# Reshaping an antibody Fv against a phage DUF2314 domain

An arginine on a β-strand marked this site, offering its backbone to one antibody chain and its side chain to both. It belonged to the target, a DUF2314 domain-containing protein from an unclassified Caudoviricetes phage. All structures and effects on binding described here came from computation, not experiment.

Target sequence: MLRQKISFINGEEMNRLHPATFEIPSENFRRNVPDGAYVKVGLKKEGEMSERFWAKVTKSRVVDGNIRYEAEVSNDLVFYNYKFGDKIGFGPENVLGYTEN

Starting Fv: VH: EVQLVQSGAEVKKPGSSVKVSCKASGYTKGIYDIHWVRQAPGQGLEWIGYITTDAVYTKYAQKFQGRVTLTSDKSTSTAYMELSSLRSEDTAVYYCAREISSNYILYVWGQGTTVTVSS VL: DIQMTQSPSSLSASVGDRVTITCRASEHVDNYLSWYQQKPGKVPKLLIYNANADPEGVPSRFSGSGSGTDFTLTISSLQPEDVATYYCQHGFYLPPTFGQGTRLEIK

Backbone model:
């Protein structure tokens, strides 16, 4: 039996698979999230429920040519063991939402 | 543990506006989405929109875009829904609801606010 | 928008009956599906989330199943207090629309 890993939802992949219904922020926004901004991200584990939540971006950097965000969890999660203030990291492909504008 | 208490019933004339409040208790940390859902007499549930508790993010159903404004006051833990240009078909019970997470799972519901629009 | 269609619109059943209510989404919603119970004169109450999960305090006779576009709420043995209207609701993306409801009555 394969061991399942917790991962972030890939919003770019979901948008590609469901272009009419799974909307994500523009590529320009996702690649240029400012420090202090709140973004929506999600965790998943194969065979289990996913959970979307808010995170406050605290830092961005480039690692091996890829943008990486550091953020703080801004909810107490229900289905995964993360709490308000926990630190997480993700990329532009994982940004599922933000203030409209 | 979390409770949502809404403002009282309103009777309004067509063309006016209504502002319904939704006060939350029992939570102290994080950002949550407060959703607004209405139910016309004898009808089903209709989603209006949501706002984050820090008022940074809002989303509206397309049907209500331009007539609804959602606001939130973090210092009082109170969310507000204002619906303008009221019509008779806006007569409904208006609910606020807090989701468990941002999966749009509406776990805690307010008691509802009846808005009646009549001449 | 994703349309949620419930069947039947209403039904009447006897205490002890197994009751099945279906919900169909017009497009794929994965397992982002909730069921709500609204008893007469009361506010809606969450019964099922993520298609098949129960919140604390929901009687075990309620169960959910399905994924994608076809979902089912089952009451294994109907009780008098289950008289209500039942709504499905998707949470796949905005707007999180509701089904039109299924009114359940006791014969």
């Amino acid at each position: 039996m394969l061991r399942q890993k917790i991962s972030f939802i890939n919003g770019e992949e979901m948008n590609r698979l469901h272009p009419a219904t799974f909307e994500i922020p523009s590529e320009n926004f996702r690649r240029n999230v400012p420090d202090g901004a709140y973004v929506k991200v999600g965790l998943k584990k194969e065979g289990e429920m996913s959970e979307r939540f808010w995170a406050k971006v605290t830092k961005s950097r480039v690692v091996d040519g890829n943008i990486r965000y550091e953020a703080e969890v801004s909810n107490d999660l229900v289905f995964y063991n993360y709490k308000f203030g926990d630190k997480i990291g993700f990329g532009p492909e994982n940004v599922l939402g933000y203030t409209e504008n | 543990e979390v409770q949502l208490v809404q403002s009282g019933a309103e009777v309004k004339k067509p063309g006016s506006s209504v502002k319904v409040s939704c006060k939350a208790s029992g939570y102290t940390k994080g950002i949550y989405d407060i959703h607004w859902v209405r139910q016309a007499p004898g009808q089903g549930l209709e989603w209006i929109g949501y706002i984050t508790t820090d008022a940074v993010y809002t989303k509206y159903a397309q049907k209500f875009q331009g007539r609804v404004t959602l606001t939130s006051d973090k210092s009082t833990s109170t969310a507000y829904m204002e619906l303008s240009s009221l019509r008779s078909e806006d007569t409904a019970v208006y609910y606020c609801a807090r989701e468990i997470s941002s999966n749009y799972i509406l776990y805690v519901w307010g008691q509802g606010t009846t808005v009646t629009v009549s001449s | 928008d994703i349309q949620m269609t419930q069947s039947p619109s209403s039904l009447s059943a006897s205490v002890g009956d197994r009751v099945t209510i279906t919900c169909r989404a017009s497009e794929h919603v994965d397992n982002y599906l909730s069921w709500y119970q609204q008893k007469p004169g009361k506010v809606p109450k969450l019964l099922i989330y993520n298609a098949n999960a129960d919140p604390e305090g929901v009687p075990s006779r309620f169960s959910g199943s399905g994924s994608g576009t076809d979902f089912t709420l089952t009451i294994s043995s109907l009780q008098p207090e289950d008289v209500a209207t039942y709504y499905c609701q998707h949470g796949f993306y905005l707007p999180p629309t509701f089904g039109q409801g299924t009114r359940l009555e006791i014969k």

Numbering is sequential along each chain. Binder residues carry HC (heavy chain) or LC (light chain), and unprefixed residues belong to the target.

At the start, HC CDR3 lay along the strand bearing that arginine, Arg52. HC CDR1 and CDR2 met Lys40 and Trp54, while LC CDR3 covered Met14, His18, Thr21 and Phe22. Each round was built on, and compared with, the best design so far, called the reference.

## Round 1: HC V56S/S102D/N103G

Against the reference, HC V56S/S102D/N103G was predicted to leave a far poorer binder. No reliable complex emerged. HC Val56 had touched Thr99, HC Ser102 had paired backbones with Arg52, and HC Asn103 had hydrogen-bonded to Ser50 and Arg52. Glycine cannot make side-chain bonds, and aspartate brought charge near Glu51, so either may have unsettled CDR3.

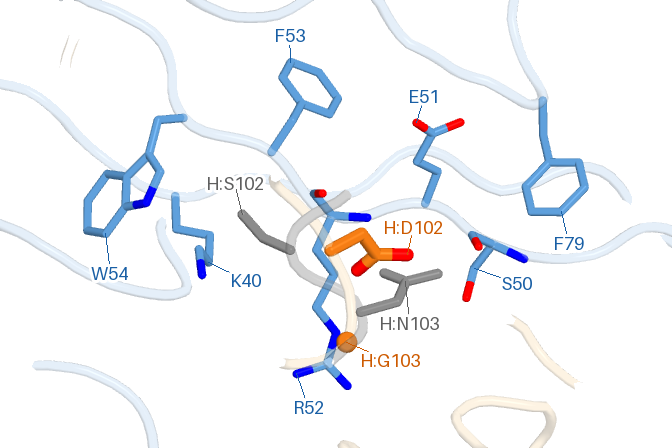
HC S102D/N103G near Lys40, Glu51 and Arg52, with old side chains gray, new ones orange and target residues blue. Only one of the repeated predictions is pictured each time, with dashes for its possible hydrogen bonds; only those that persist from model to model count as bonds in the text.

## Round 2: HC D33I/Y57I/K59R and LC G91R

The computed consequence of HC D33I/Y57I/K59R with LC G91R was a large loss, with no dependable docking. Isoleucine could replace neither the salt bridge from HC Asp33 to Lys40 nor its hydrogen bond to Trp54. LC position 91, whose backbone had bonded to Arg52, now placed one arginine near another. Both seem likelier causes than the peripheral HC positions 57 and 59.

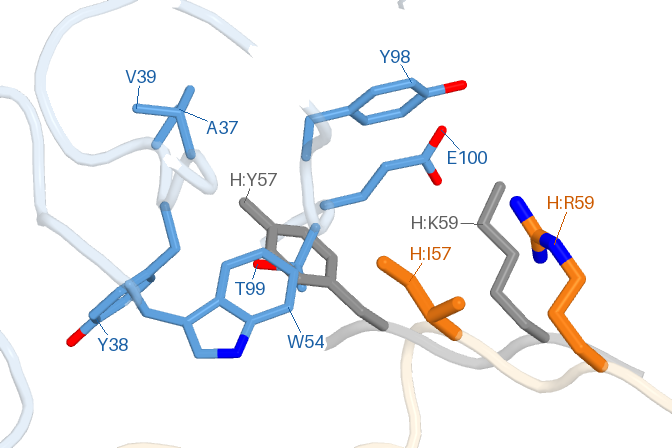
HC Y57I/K59R beside Trp54, Tyr98 and Thr99.

## Round 3: HC V56G and LC G91S/Y93H

The HC V56G plus LC G91S/Y93H variant was expected to bind about as well as the reference and was set aside. LC Tyr93 had rested on Thr21, whereas histidine also reached Phe22 and hydrogen-bonded to the Glu23 backbone. LC Ser91 kept the backbone bond to Arg52. However, HC Gly56 gave up Thr99 and HC Asn103 lost a bond to Arg52, perhaps cancelling any benefit.

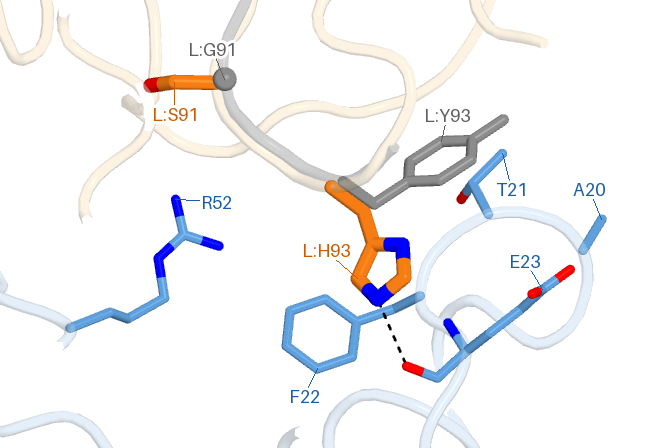
LC G91S/Y93H with Thr21, Phe22, Glu23 and Arg52.

## Round 4: HC V56G/S102A and LC A53N/Y93D

For predicted binding, HC V56G/S102A with LC A53N/Y93D was inconsequential, and the reference stayed. HC Ala102 preserved the backbone pairing and added contact with Phe53, and LC Asn53 settled against Met49. In possible offset, LC Asp93 brought negative charge close to Glu23, HC Gly56 again left Thr99, and the salt bridge from HC Asp33 disappeared.

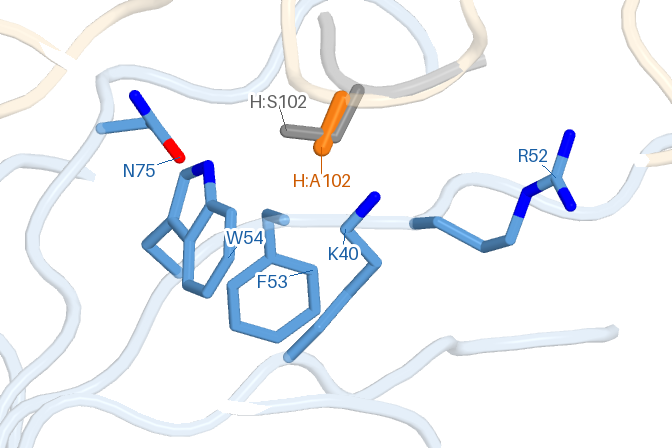
HC S102A among Lys40, Arg52, Phe53 and Trp54.

## Round 5: HC G30Q/N103Y and LC N31L

Predicted affinity for HC G30Q/N103Y with LC N31L went down, and the complex could not be placed with confidence. HC Gly30 had only grazed Ser74 and Phe84, as LC Asn31 had Met49. HC Asn103 was more involved, and a tyrosine ring would be unlikely to reproduce its compact amide's hydrogen bonds.

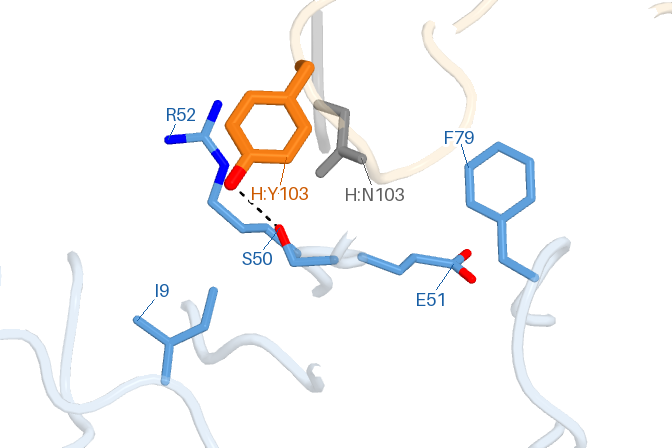
HC N103Y near Ser50, Glu51, Arg52 and Phe79.

## Round 6: HC S102A and LC G91N

Modelled affinity after HC S102A and LC G91N stood above that of the reference, and both changes were kept. Serine at HC 102 had lain against Lys40 and Arg52. Alanine nestled against Lys40, Phe53 and Trp54 and added a backbone bond to Lys40, suggesting that a methyl group suited this partly aromatic niche. LC Asn91 retained the bond to Arg52, although HC Asp33 lost its salt bridge. Neither change was tested alone.

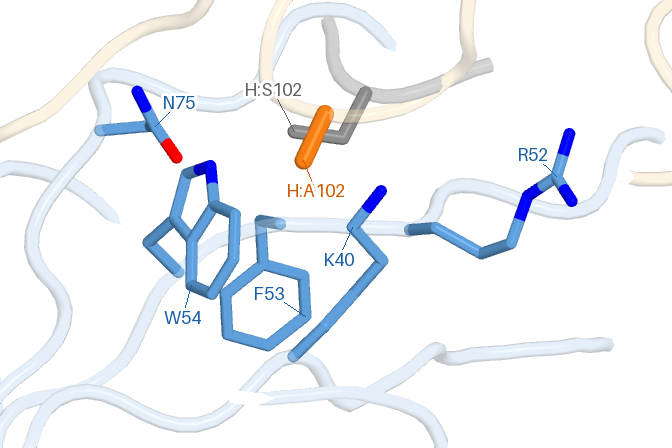
HC S102A against Lys40, Phe53 and Trp54.

## Round 7: HC D33E/A55I and LC Y93H

Against the new reference, HC D33E/A55I with LC Y93H was predicted to give a better binder and was adopted. HC Asp33 had by now drifted almost out of contact. Glutamate, one methylene longer, restored the Lys40 salt bridge and the Trp54 hydrogen bond. HC Ile55 packed against Tyr38, Trp54 and Asn101, which alanine had not reached, and LC His93 again bonded to the Glu23 backbone. Any of these could have contributed.

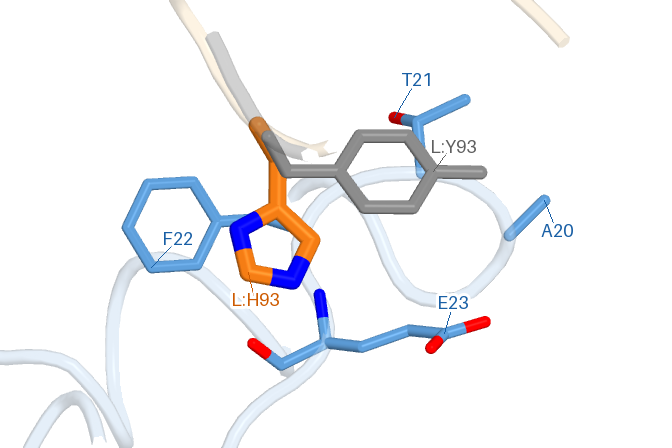
LC Y93H alongside Thr21, Phe22 and Glu23.

## Round 8: HC T52A/Y57H

HC T52A/Y57H made no appreciable difference to computed complex formation and was not retained. In CDR2, alanine touched Trp54 as threonine had. The smaller HC His57 also held Trp54 but let go of Tyr98 and Thr99, while HC Ile55 picked up Thr99. This edge of the site appeared to tolerate some rearrangement.

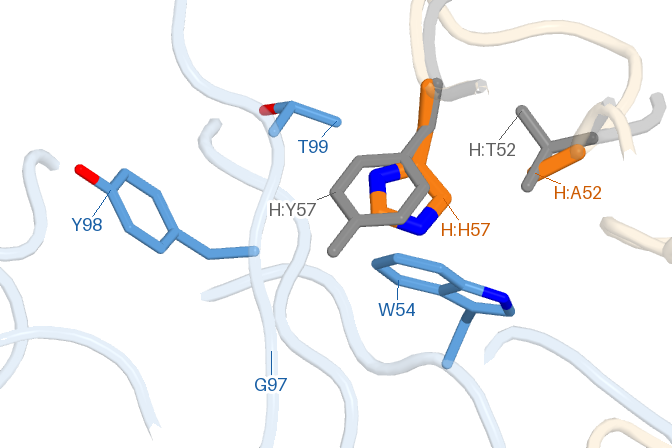
HC T52A/Y57H around Trp54, Tyr98 and Thr99.

## Round 9: HC K29P/V56G/E99D

The HC K29P/V56G/E99D variant was predicted to bind better and became the reference. Proline lay on Phe84 as lysine had, while HC Gly56 and HC Asp99 made no lasting target contact. Elsewhere, HC Ser101 gained hydrogen bonds to Glu51 and Asn75, though other bonds lapsed. The changed residues' own contacts did not explain the gain, which may have reflected loop shape.

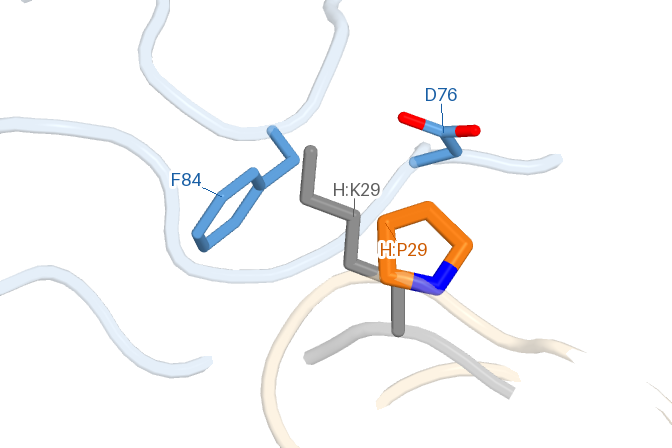
HC K29P near Asp76 and Phe84.

## Round 10: HC P29W/G30I/N103D and LC H93E

For predicted binding, HC P29W/G30I/N103D with LC H93E was very harmful. Both enlarged CDR1 residues contacted Phe84, and HC Asp103 even formed a salt bridge with Arg52, but it also lay against the acidic Glu51. LC Glu93 kept only Thr21, losing histidine's backbone bonds and its contact with Phe22 and Glu23. Placing acids near target acids may have outweighed the new ion pair.

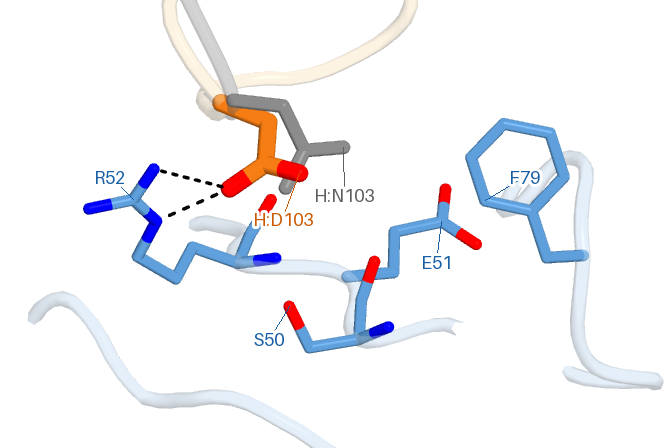
HC N103D with Ser50, Glu51 and Arg52.

## Round 11: HC A102R/N103H

Predicted affinity for HC A102R/N103H fell steeply, and no trustworthy binding arrangement was found. HC Ala102 had fitted against Lys40 and Phe53, and both residues had bonded to Arg52 through their backbones. A long cation between Lys40 and Arg52 probably met crowding and repulsion, although the histidine may have shared responsibility.

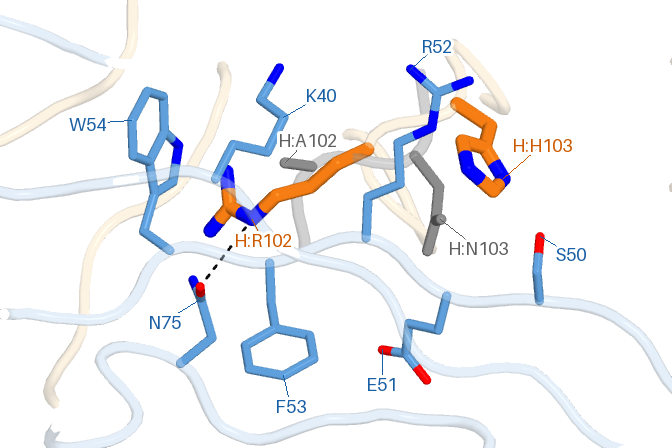
HC A102R/N103H near Lys40, Glu51, Arg52 and Phe53.

## Round 12: HC I100S and LC F92Y

Expected affinity after HC I100S and LC F92Y stood far below that of the reference. HC Ile100 had covered Val78 and Phe79, whereas serine merely brushed Val78. LC Tyr92 kept Phe22 and the backbone bond to Arg52 but lost phenylalanine's contacts with Met14 and His18. Both changes made a nonpolar contact more polar, a plausible reason for the loss.

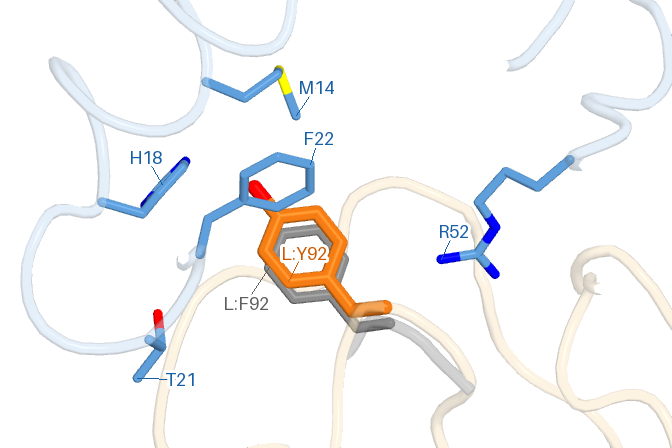
LC F92Y among Met14, His18, Phe22 and Arg52.

## Round 13: HC Y50L/I100L/S101K and LC D30A

Against the reference, HC Y50L/I100L/S101K with LC D30A was predicted to leave a much weaker binder, with no credible pose. Leucine removed the HC Tyr50 hydroxyl that had bonded to Lys40. Lysine might have complemented Glu51, but was perhaps too long for the space where HC Ser101 bridged Glu51 and Asn75. The effects of reshaping HC Ile100 and trimming the peripheral LC Asp30 could not be separated out.

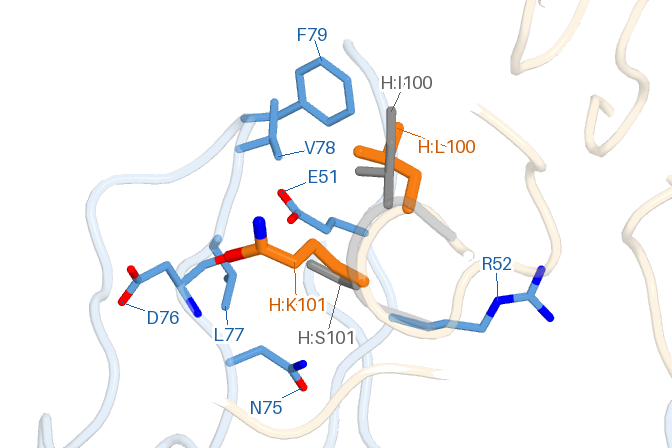
HC I100L/S101K near Glu51, Asn75, Val78 and Phe79.

## Round 14: HC Y57L/S101L and LC H93R

The modelled consequence of HC Y57L/S101L with LC H93R was a large loss. HC Leu57 kept tyrosine's contacts with Trp54 and Thr99. HC Leu101 reached Leu77 but sat against Glu51 and Asn75 without serine's hydrogen bonds. LC Arg93 traded histidine's backbone bonds and Phe22 contact for a salt bridge with Glu23. These exchanges apparently did not repay the lost hydrogen bonds.

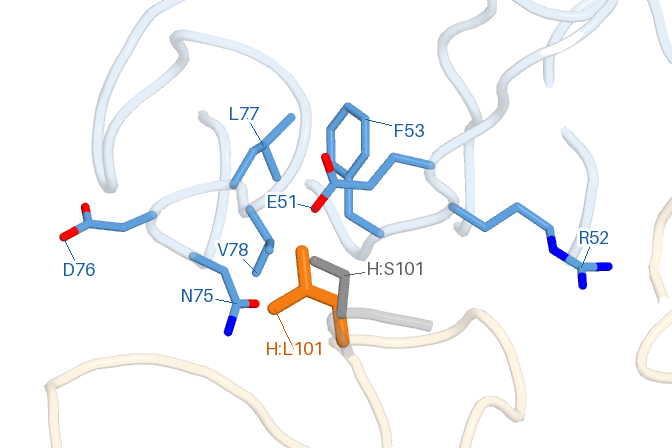
HC S101L among Glu51, Phe53, Asn75 and Leu77.

## Round 15: HC Y57W/K59R/N103W

The HC Y57W/K59R/N103W variant was predicted to bind far worse and was dropped. HC Trp57 added Tyr38, and HC Arg59 reached the Tyr98 backbone. HC Trp103 spread onto Phe79 but lost the bond from its own backbone to Arg52. Meanwhile HC Ile100 left Phe79 and HC Ser101 lost its bond to Asn75, suggesting that the bulky ring displaced its CDR3 neighbours.

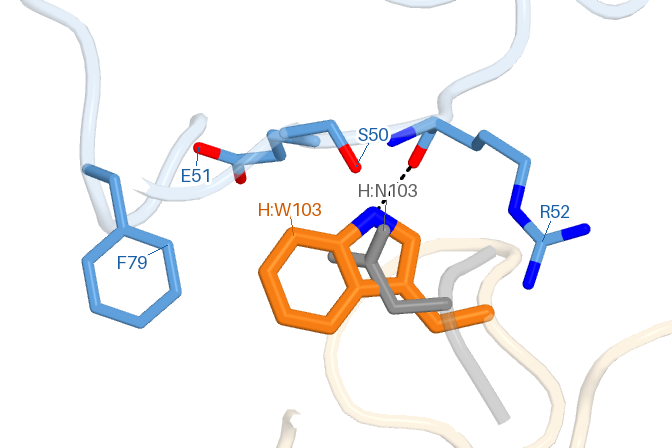
HC N103W with Glu51, Arg52 and Phe79.

## Round 16: HC T52A and LC N31K/A53S/L94E

For predicted binding, HC T52A with LC N31K/A53S/L94E was beneficial, and all were kept. HC Ala52 remained on Trp54, and HC Ile55 regained contact with that ring. LC positions 31 and 53 stayed clear of the target, while LC Glu94 came just within reach of Lys40, possibly adding attraction. These modest shifts did not clearly explain the gain, and HC T52A had also appeared in the neutral round 8.

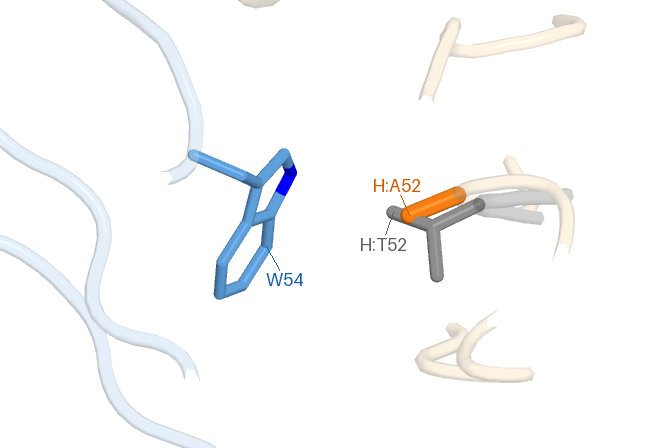
HC T52A beside Trp54.

## What the target asked of a binder

The best design combined HC K29P/D33E/T52A/A55I/V56G/E99D/S102A with LC N31K/A53S/G91N/Y93H/L94E. It was predicted to bind far better than the starting Fv, through a confidently modelled interface.

Final Fv: VH: EVQLVQSGAEVKKPGSSVKVSCKASGYTPGIYEIHWVRQAPGQGLEWIGYIATDIGYTKYAQKFQGRVTLTSDKSTSTAYMELSSLRSEDTAVYYCARDISANYILYVWGQGTTVTVSS VL: DIQMTQSPSSLSASVGDRVTITCRASEHVDKYLSWYQQKPGKVPKLLIYNANSDPEGVPSRFSGSGSGTDFTLTISSLQPEDVATYYCQHNFHEPPTFGQGTRLEIK

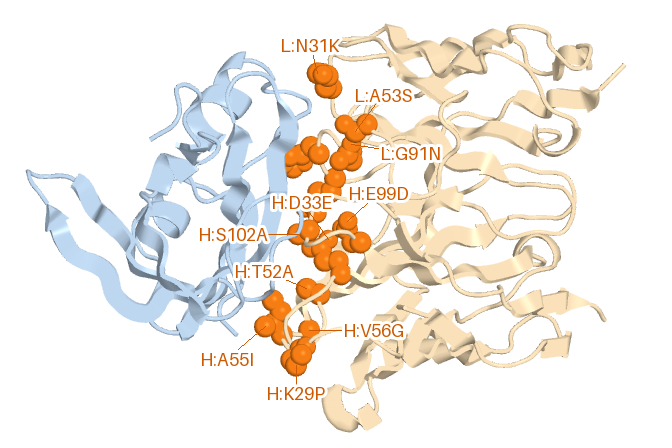
The whole final complex, with the target pale blue, the binder pale orange and side chains that differ from the start as orange spheres.

Because changes always came in groups, individual preferences remain inferences. The predictions favored compact residues along the Arg52 strand: HC Ser101 bonding to Glu51 and Asn75, HC Ala102 pairing backbones with Arg52, and HC Asn103 bonding beside it. The backbones of LC Asn91 and LC Phe92 also held Arg52.

Around this centre, they favored an acid, HC Glu33, and the hydroxyls of HC Tyr50 and HC Tyr104 for Lys40. Nonpolar side chains suited the flanks, with HC Ile31 and HC Ile55 on Tyr38 and Trp54, HC Ile100 on Val78 and Phe79, and LC Phe92 on Met14, His18 and Phe22. LC His93 combined packing with a bond to the Glu23 backbone.

The predictions disfavored designs with bulk or charge at HC 101 to 103, any tested replacement of HC Asn103, or added polarity at HC 100 and LC 92. A new salt bridge or a broader contact did not rescue a design that gave up the close fit at the centre.